# A helical minibinder against CtsR

The binder covers a largely hydrophobic, mostly helical surface near the C-terminus of CtsR, a transcriptional regulator from Bacillota. Loops and a few charged side chains border this patch, and the 72-residue binder lays two helices across it.

Target sequence: MWSLADEMENWIKELLGAAEEGVVELRRSELASRFSCVPSQVTYVLTTRFVPERGYRVESHRGAGGYIRIVKLPRTDCRARLASRVGNRLSEREALSLVADLCRAGLIDEAAGRYLALVLRDEALGLPAALAAEVRARMLFTLLANV

Starting binder: DERALLRAAAERQIRLFREFMDEDEARERRRRRRRRRRRFRRRGDDEDEAPSSRLSRRVLEILRDFFRSLMQ

Modelled complex:
């Protein structure tokens, strides 16, 4: 059985797929009412499922009751946002989390994800921790600049 | 010596690249043989998987080239 969050996520994705511009405007109250949930659950879905790393941007607009605008981002913007997370050093945990996000964004496939998960580990690098973190960051930055 | 450590790591990574490619090709060939024996419609009728395969290969080539440059 799908969770409430999964149902809301899927419904919003269907709306985005039907929209010519990849943009949907909704009110938080509409979502809460449609899914019979509290506003904090709506916020949870928007902040965890519709993030730039997954190819979306949520804009909040104040006004009479306020509305949100959910935008499907182009691939190049997703790549740039993920690259900005790399920095100069990446721990093994941070690198594997980034690989998962790359897969979710469709920038790499499952086979590439398995390869990256293998070669980014401390065991595979065999370097002192500080140097391993630097090399790991360079690996992912180079990947993102060229994929 | 940091340079020596980087060279050793790069050599190890290039070996891992070769091993991964060999295993992935073997897995792919076994999958294709089983699916071809079923002989239904060709998968290419929908969306060709070539883009996904190219992304995998491009990732591997990018990193292989990265480690080759480290050995220099």
């Amino acid at each position: 059985m799908w969770s409430l969050a999964d149902e809301m996520e899927n419904w919003i994705k269907e709306l985005l797929g039907a929209a010519e511009e990849g943009v949907v405007e909704l009110r938080r109250s509409e979502l809460a009412s449609r899914f019979s949930c509290v506003p904090s659950q709506v916020t949870y879905v928007l902040t965890t499922r519709f993030v730039p790393e997954r190819g979306y941007r949520v804009e909040s607009h104040r006004g009479a009751g306020g509305y949100i605008r959910i935008v499907k981002l182009p691939r190049t913007d997703c790549r740039a946002r993920l690259a900005s997370r790399v920095g100069n050093r990446l721990s093994e945990r941070e690198a594997l989390s980034l690989v998962a996000d790359l897969c979710r964004a469709g920038l790499i496939d499952e086979a590439a994800g398995r390869y990256l998960a293998l070669v980014l580990r401390d065991e595979a690098l065999g370097l002192p921790a500080a140097l391993a973190a630097e090399v790991r960051a360079r690996m992912l930055f180079t990947l993102l600049a060229n994929v | 010596d940091e340079r020596a450590l980087l060279r050793a790591a790069a050599e190890r990574q290039i070996r891992l690249f070769r091993e991964f490619m060999d295993e992935d090709e073997a897995r792919e060939r076994r999958r294709r043989r089983r699916r071809r024996r079923r002989r239904f419609r060709r998968r290419g009728d929908d969306e060709d998987e070539a883009p996904s395969s190219r992304l995998s290969r491009r990732v591997l080539e990018i990193l292989r080239d990265f480690f080759r440059s480290l050995m220099q």

All structures and outcomes here are computed, not measured, so the predicted effects on binding may be mistaken. Each design makes one swap in the baseline, the best binder so far, and is compared with it.

## The first helix and the aromatic end of the second

Q: What does A9Q, in the binder's first helix, do to the interface?

A: The swap is predicted to be strongly deleterious. Ala9 rests against target Leu127, and glutamine reaches Leu125 as well. The likely cost is a polar amide pressed between leucines, whose side chains offer it no hydrogen bonds. Ala9 stays.

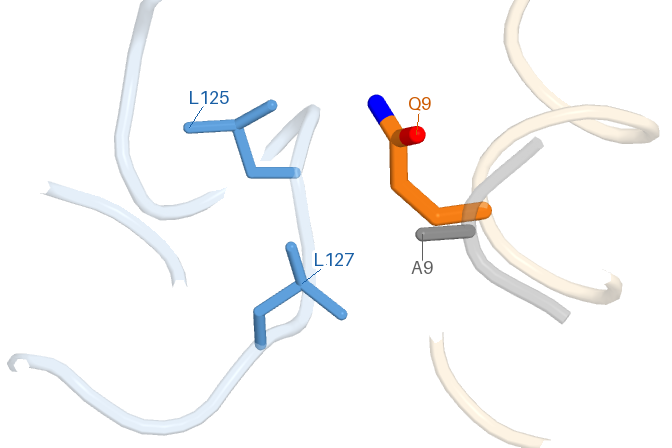
The A9Q swap beside Leu125 and Leu127, with the old side chain gray, the new one orange and target residues blue. In every panel, a dashed line is a polar contact in that particular model; the description keeps to bonds found in a majority of the models.

Q: One turn along, how does Q13E fare?

A: It is predicted to be neutral. Gln13 lies against target Val119 and hydrogen-bonds to its backbone. Glutamate loses that bond but keeps the packing and adds Ala124, suggesting that the bond is dispensable. The baseline is unchanged.

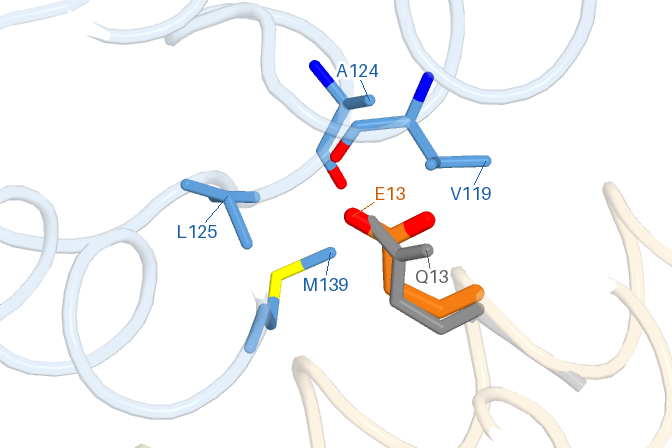
Q13E with target Val119, Ala124, Leu125 and Met139.

Q: What follows from F67M, near the end of the second helix?

A: The change is predicted to be tolerated, and the baseline keeps Phe67. Its ring sits on target Val135 and Met139, whereas the flexible methionine finds no lasting contact. The contacts do not explain why this loss costs so little.

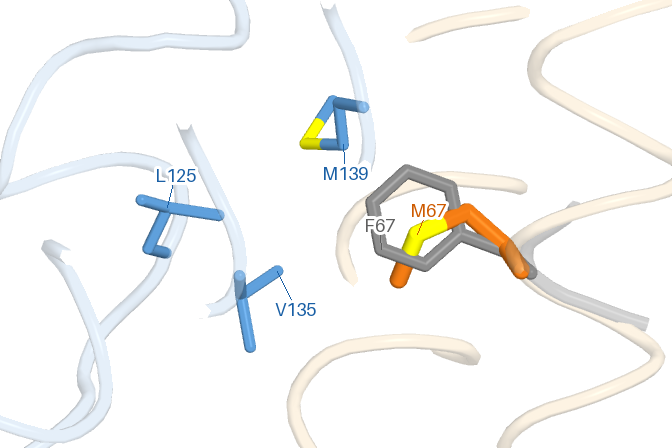
F67M with target Leu125, Val135 and Met139.

Q: How does the first helix respond to L6G?

A: Predicted affinity falls, so Leu6 stays. Leucine packs against target Leu131, and glycine has no side chain to do so. Glycine also favors helices poorly, so both lost packing and a looser helix may contribute.

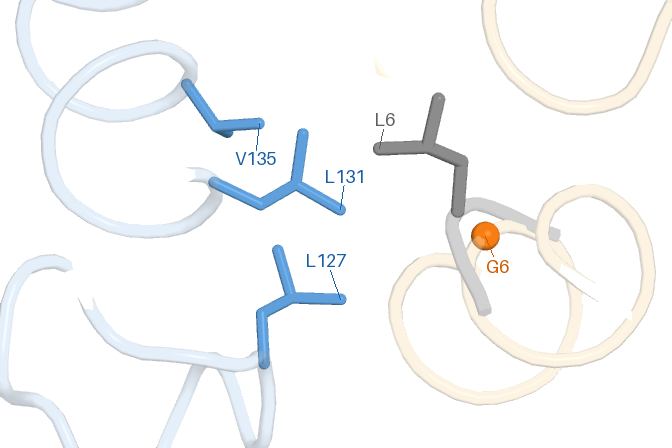
L6G with target Leu127, Leu131 and Val135.

## The two ends of the contact surface

Q: What happens with S56N, early in the second helix?

A: Predicted affinity holds steady, and the swap is not kept. Ser56 hydrogen-bonds to target Asp109. Asparagine instead lies against Ala112 and bonds to its backbone, apparently an even trade.

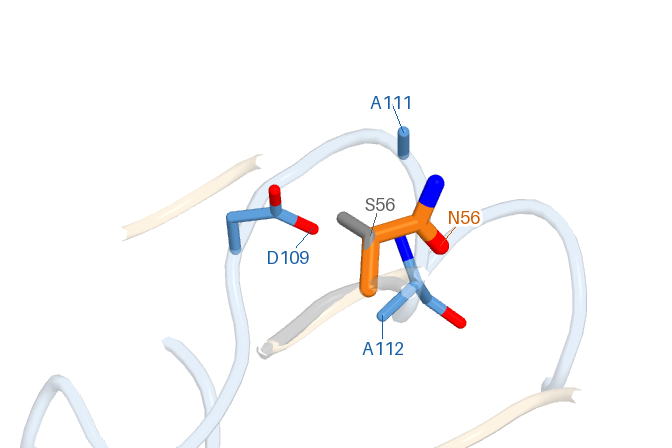
S56N with target Asp109, Ala111 and Ala112.

Q: Back in the first helix, what is the effect of L6I?

A: It is predicted to be harmless, with no gain over Leu6, which remains. Isoleucine preserves the contact with target Leu131. Taken with the glycine result, this suggests that hydrophobic bulk matters here more than exact branching.

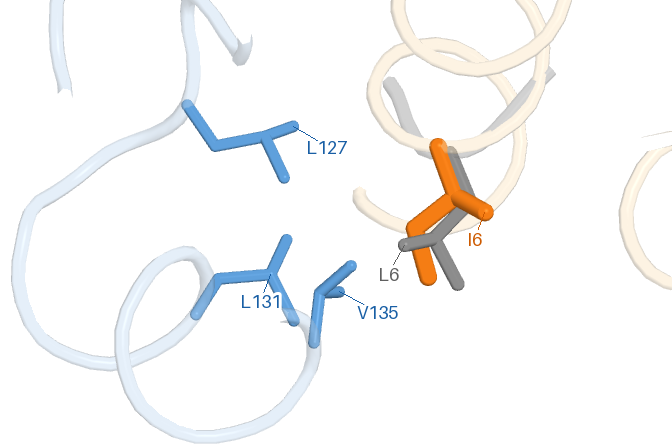
L6I with target Leu127, Leu131 and Val135.

## The first helix along the hydrophobic patch

Q: How does A9L compare with the baseline?

A: The swap is predicted to be neutral and is left behind. Like glutamine, leucine touches target Leu125 as well as Leu127, while binder Leu16 and Val59 each give up some packing. Since a larger nonpolar residue fits, glutamine's problem is probably polarity rather than size.

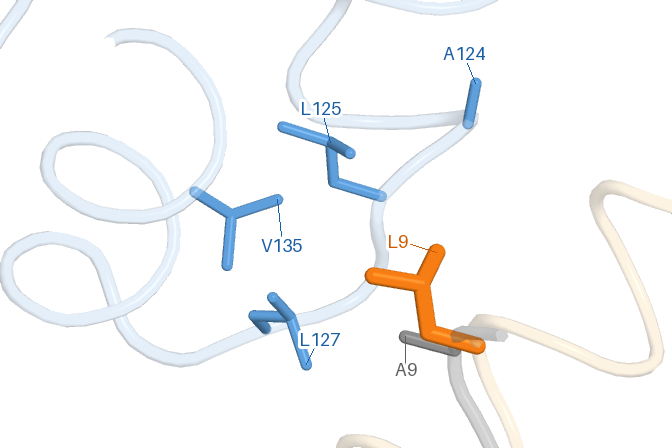
A9L with target Ala124, Leu125, Leu127 and Val135.

Q: Farther along this helix, what does F20M do?

A: The modelled interface is about as good as before, so Phe20 stays. The ring spans target Ala111, Arg114 and Tyr115, while methionine keeps only Tyr115. A nonpolar contact with that tyrosine may be enough.

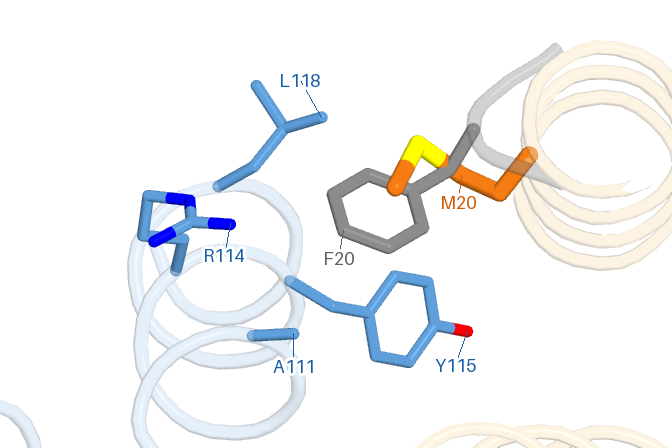
F20M with target Ala111, Arg114, Tyr115 and Leu118.

Q: What is the outcome of Q13R?

A: It is predicted to be severely damaging, and Gln13 remains. Arginine retains glutamine's packing and backbone hydrogen bond at target Val119, and adds a backbone-mediated bond with Tyr115. Elsewhere, binder Leu16 leaves Val119 and Ile62 leaves Thr142, although Leu63 and Phe67 gain contacts.

These shifts do not clearly explain so large a drop. Because glutamate is tolerated, arginine's length or positive charge may be what suits this mostly nonpolar site poorly.

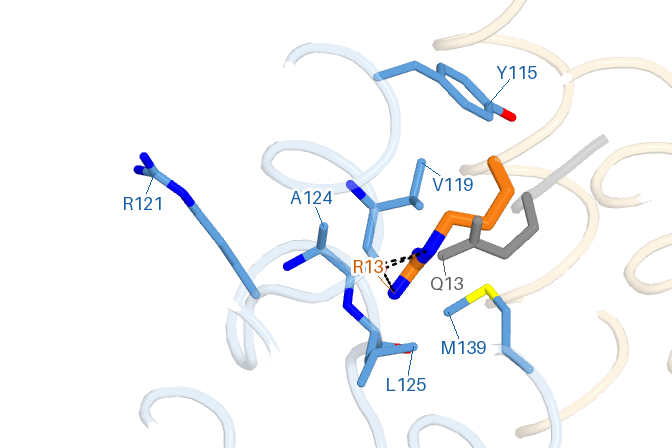
Q13R with target Tyr115, Val119, Arg121, Ala124, Leu125 and Met139.

## The face of the second helix

Q: How does R58N affect the design?

A: It is predicted to be harmless, and the baseline stands. Arg58 hydrogen-bonds to the backbone of target Asn146, which the shorter asparagine only grazes. A bond at the rim competes with water, which may be why it seems worth little.

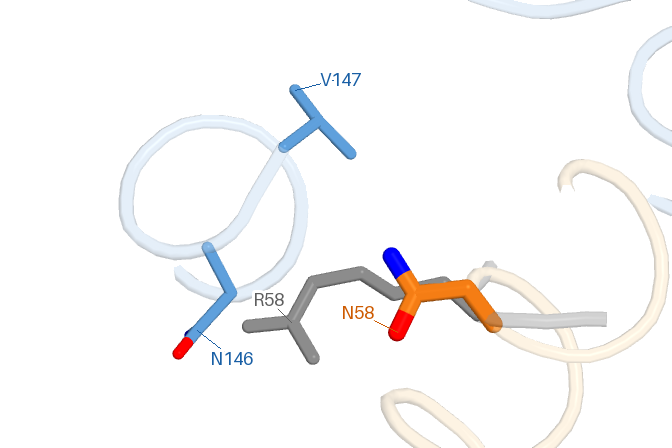
R58N with target Asn146 and Val147.

Q: What happens in the middle of this helix with L63A?

A: Predicted affinity hardly moves, and Leu63 is retained. Leucine packs against target Tyr115 and Met139, while alanine merely brushes these and Leu116. Binder Leu60 picks up target Ala112 and binder Phe67 picks up Leu125, perhaps compensating.

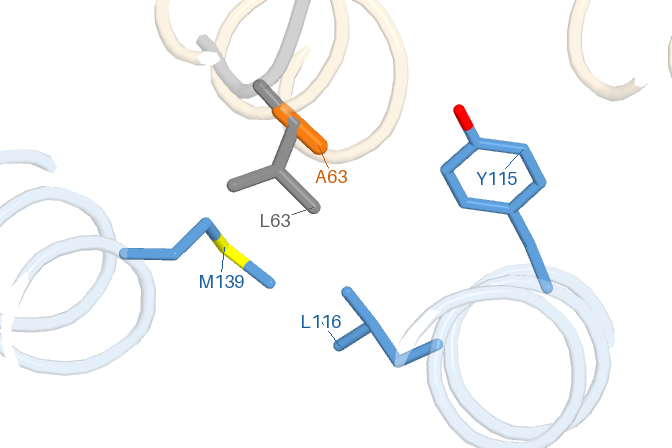
L63A with target Tyr115, Leu116 and Met139.

Q: And with L63F at the same position?

A: This swap is predicted to be neutral, so leucine again stays. The ring keeps target Tyr115 and Met139 and extends to Leu116, Val119 and Leu143. However, binder Ile62 loses Thr142 and Leu143, and Val59 trades Ala112 for Tyr115. The neighboring side chains seem to adjust around a small or a large residue with little net effect.

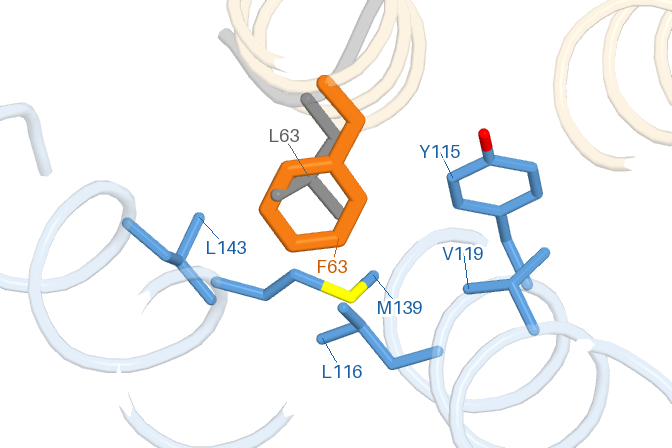
L63F with target Tyr115, Leu116, Val119, Met139 and Leu143.

## The connecting loop and the start of the second helix

Q: What does R41A, in the binder's loop, change?

A: It is predicted to be tolerated, without any benefit, and is not adopted. Neither arginine nor alanine makes a stable contact with the target, so there is little at the interface to gain or lose.

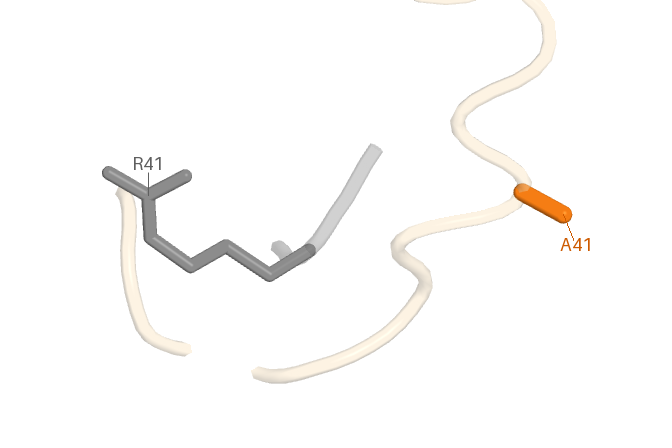
R41A, with the old binder overlaid on the new pose and no target residue close enough to draw.

Q: What is the effect of L55R, early in the second helix?

A: The modelled interface improves, and this design becomes the baseline. Leu55 only skims target Gly106, Leu107 and Val147. Arginine hydrogen-bonds to the backbone of Gly106. Loops often leave backbone carbonyls available, so a long hydrogen-bond donor plausibly serves better here than a loosely packed leucine.

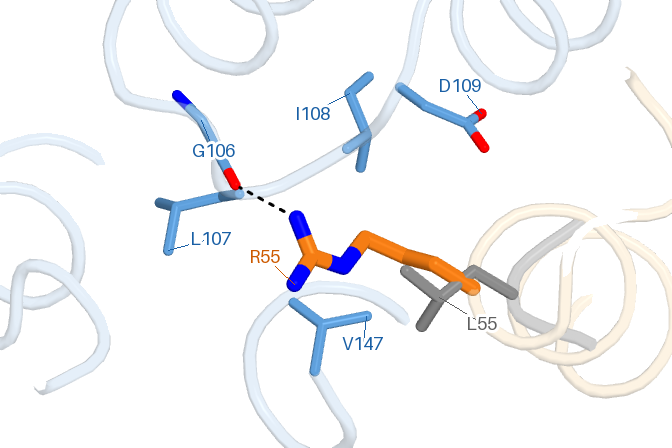
L55R with target Gly106, Leu107, Ile108, Asp109 and Val147.

## Across both helices

Q: With Arg55 in place, how does A9Q fare?

A: Predicted affinity falls sharply, as it did before, and Ala9 stays. Glutamine again touches target Leu125 in addition to alanine's partner, Leu127. Binder Phe67 also loses Val135, and binder Glu2 comes near the like-charged target Glu134. The repeat supports the inference that an amide is unwelcome between these leucines.

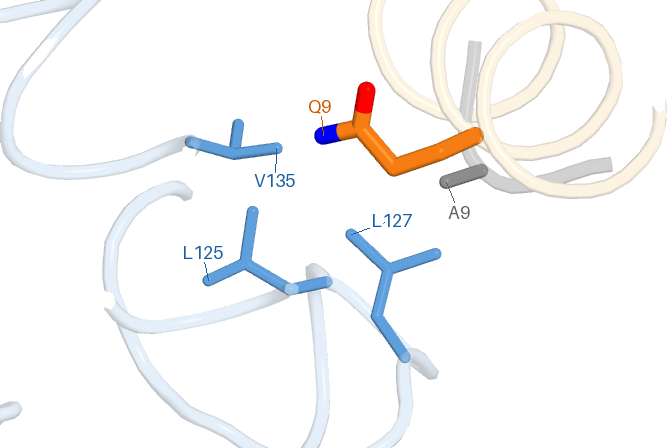
A9Q in the Arg55 binder, with target Leu125, Leu127 and Val135.

Q: What does S56T do in the second helix?

A: It is predicted to be beneficial, and Thr56 joins Arg55 in the baseline. Threonine keeps serine's hydrogen bond to target Asp109 and, with its extra methyl group, packs against Ala111 and Ala112. Binder Arg55 gains a bond to the Leu107 backbone, Leu63 reaches Leu116, and Arg27 no longer sits close to target Arg114.

Asparagine, tried before Arg55 was present, gained packing but gave up Asp109. Threonine's advantage probably lies in having both.

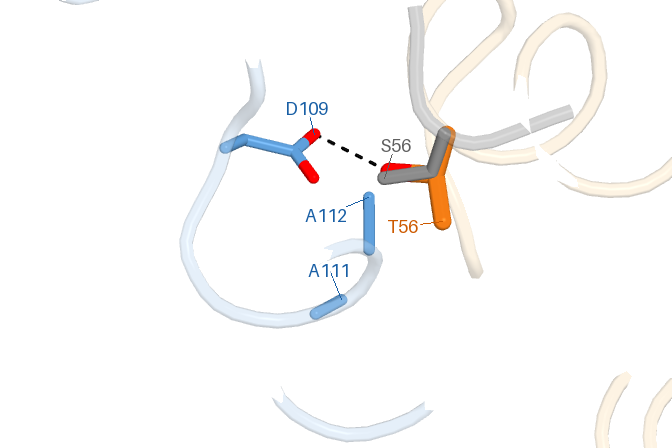
S56T with target Asp109, Ala111 and Ala112.

Q: How does the first helix take L16R?

A: The swap is predicted to be tolerated, but it is not carried forward. Leu16 packs on target Val119, whereas arginine makes only glancing contact with Tyr115, Val119 and Ala124. Binder Gln13 loses a bond to the Ala124 backbone as Arg12 gains one to the Gly126 backbone, and packing shifts along the second helix. These changes may roughly cancel.

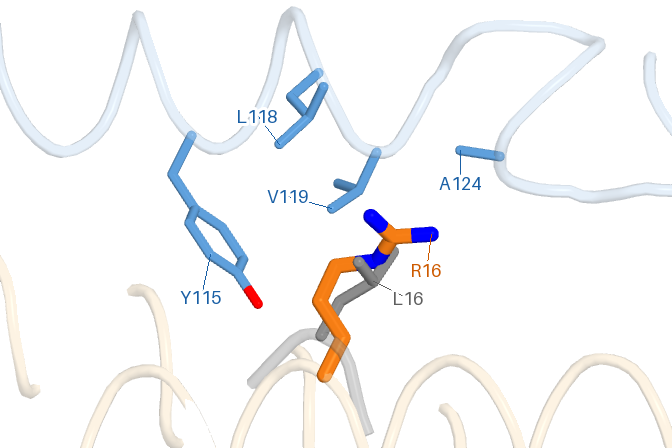
L16R with target Tyr115, Leu118, Val119 and Ala124.

Q: What comes of R7K, in the same helix?

A: Predicted affinity is essentially unchanged, and Arg7 stays. Both residues are positively charged, and neither holds a contact with the target. Binder Arg58 regains its bond to the backbone of target Asn146, with no evident benefit.

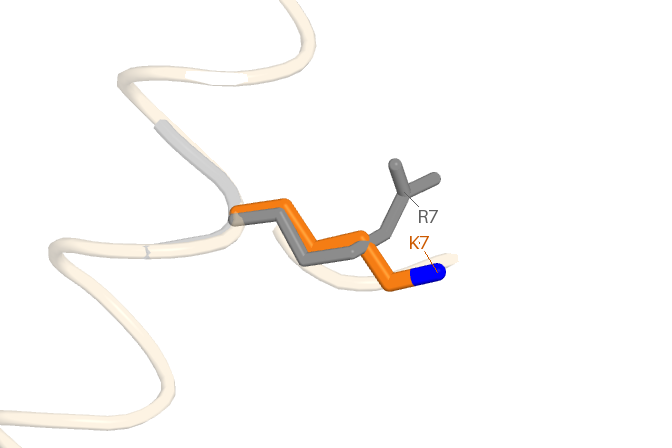
R7K, with no target residue near enough to be shown.

## The whole interface

The best design carries L55R and S56T. It is predicted to bind far better than the starting binder, and its interface is modelled with confidence.

Final binder: DERALLRAAAERQIRLFREFMDEDEARERRRRRRRRRRRFRRRGDDEDEAPSSRRTRRVLEILRDFFRSLMQ

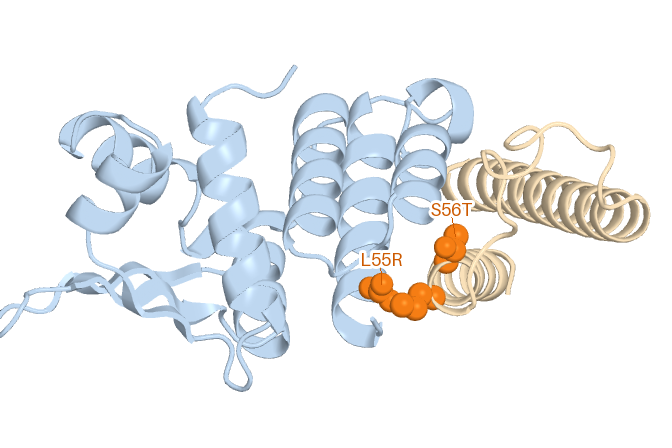
The final complex, with the target pale blue, the binder pale orange and the side chains that differ from the start as orange spheres.

The predictions favor a nonpolar face on the binder's first helix. Position 6 needs a side chain such as leucine or isoleucine against target Leu131, and position 9 suits alanine or leucine against Leu127. Position 13 accepts glutamine or glutamate beside Val119. The residues to avoid are glycine at 6 and, above all, glutamine at 9 and arginine at 13.

On the second helix, binder Val59, Leu60, Ile62, Leu63, Phe66 and Phe67 cover the target surface that includes Tyr115, Leu116, Met139 and Leu143. Single nonpolar swaps at 63 and 67 are tolerated, but extra bulk at 63 brings no predicted gain, and the other four positions are untested.

The predicted gains come where this helix meets the target's loop. There the models favor a long donor, Arg55, reaching the backbone of Gly106 and Leu107 despite the like charge of nearby target Arg75. Beside it they favor a small hydroxyl-bearing residue, Thr56, that bonds to Asp109 while packing against Ala111 and Ala112.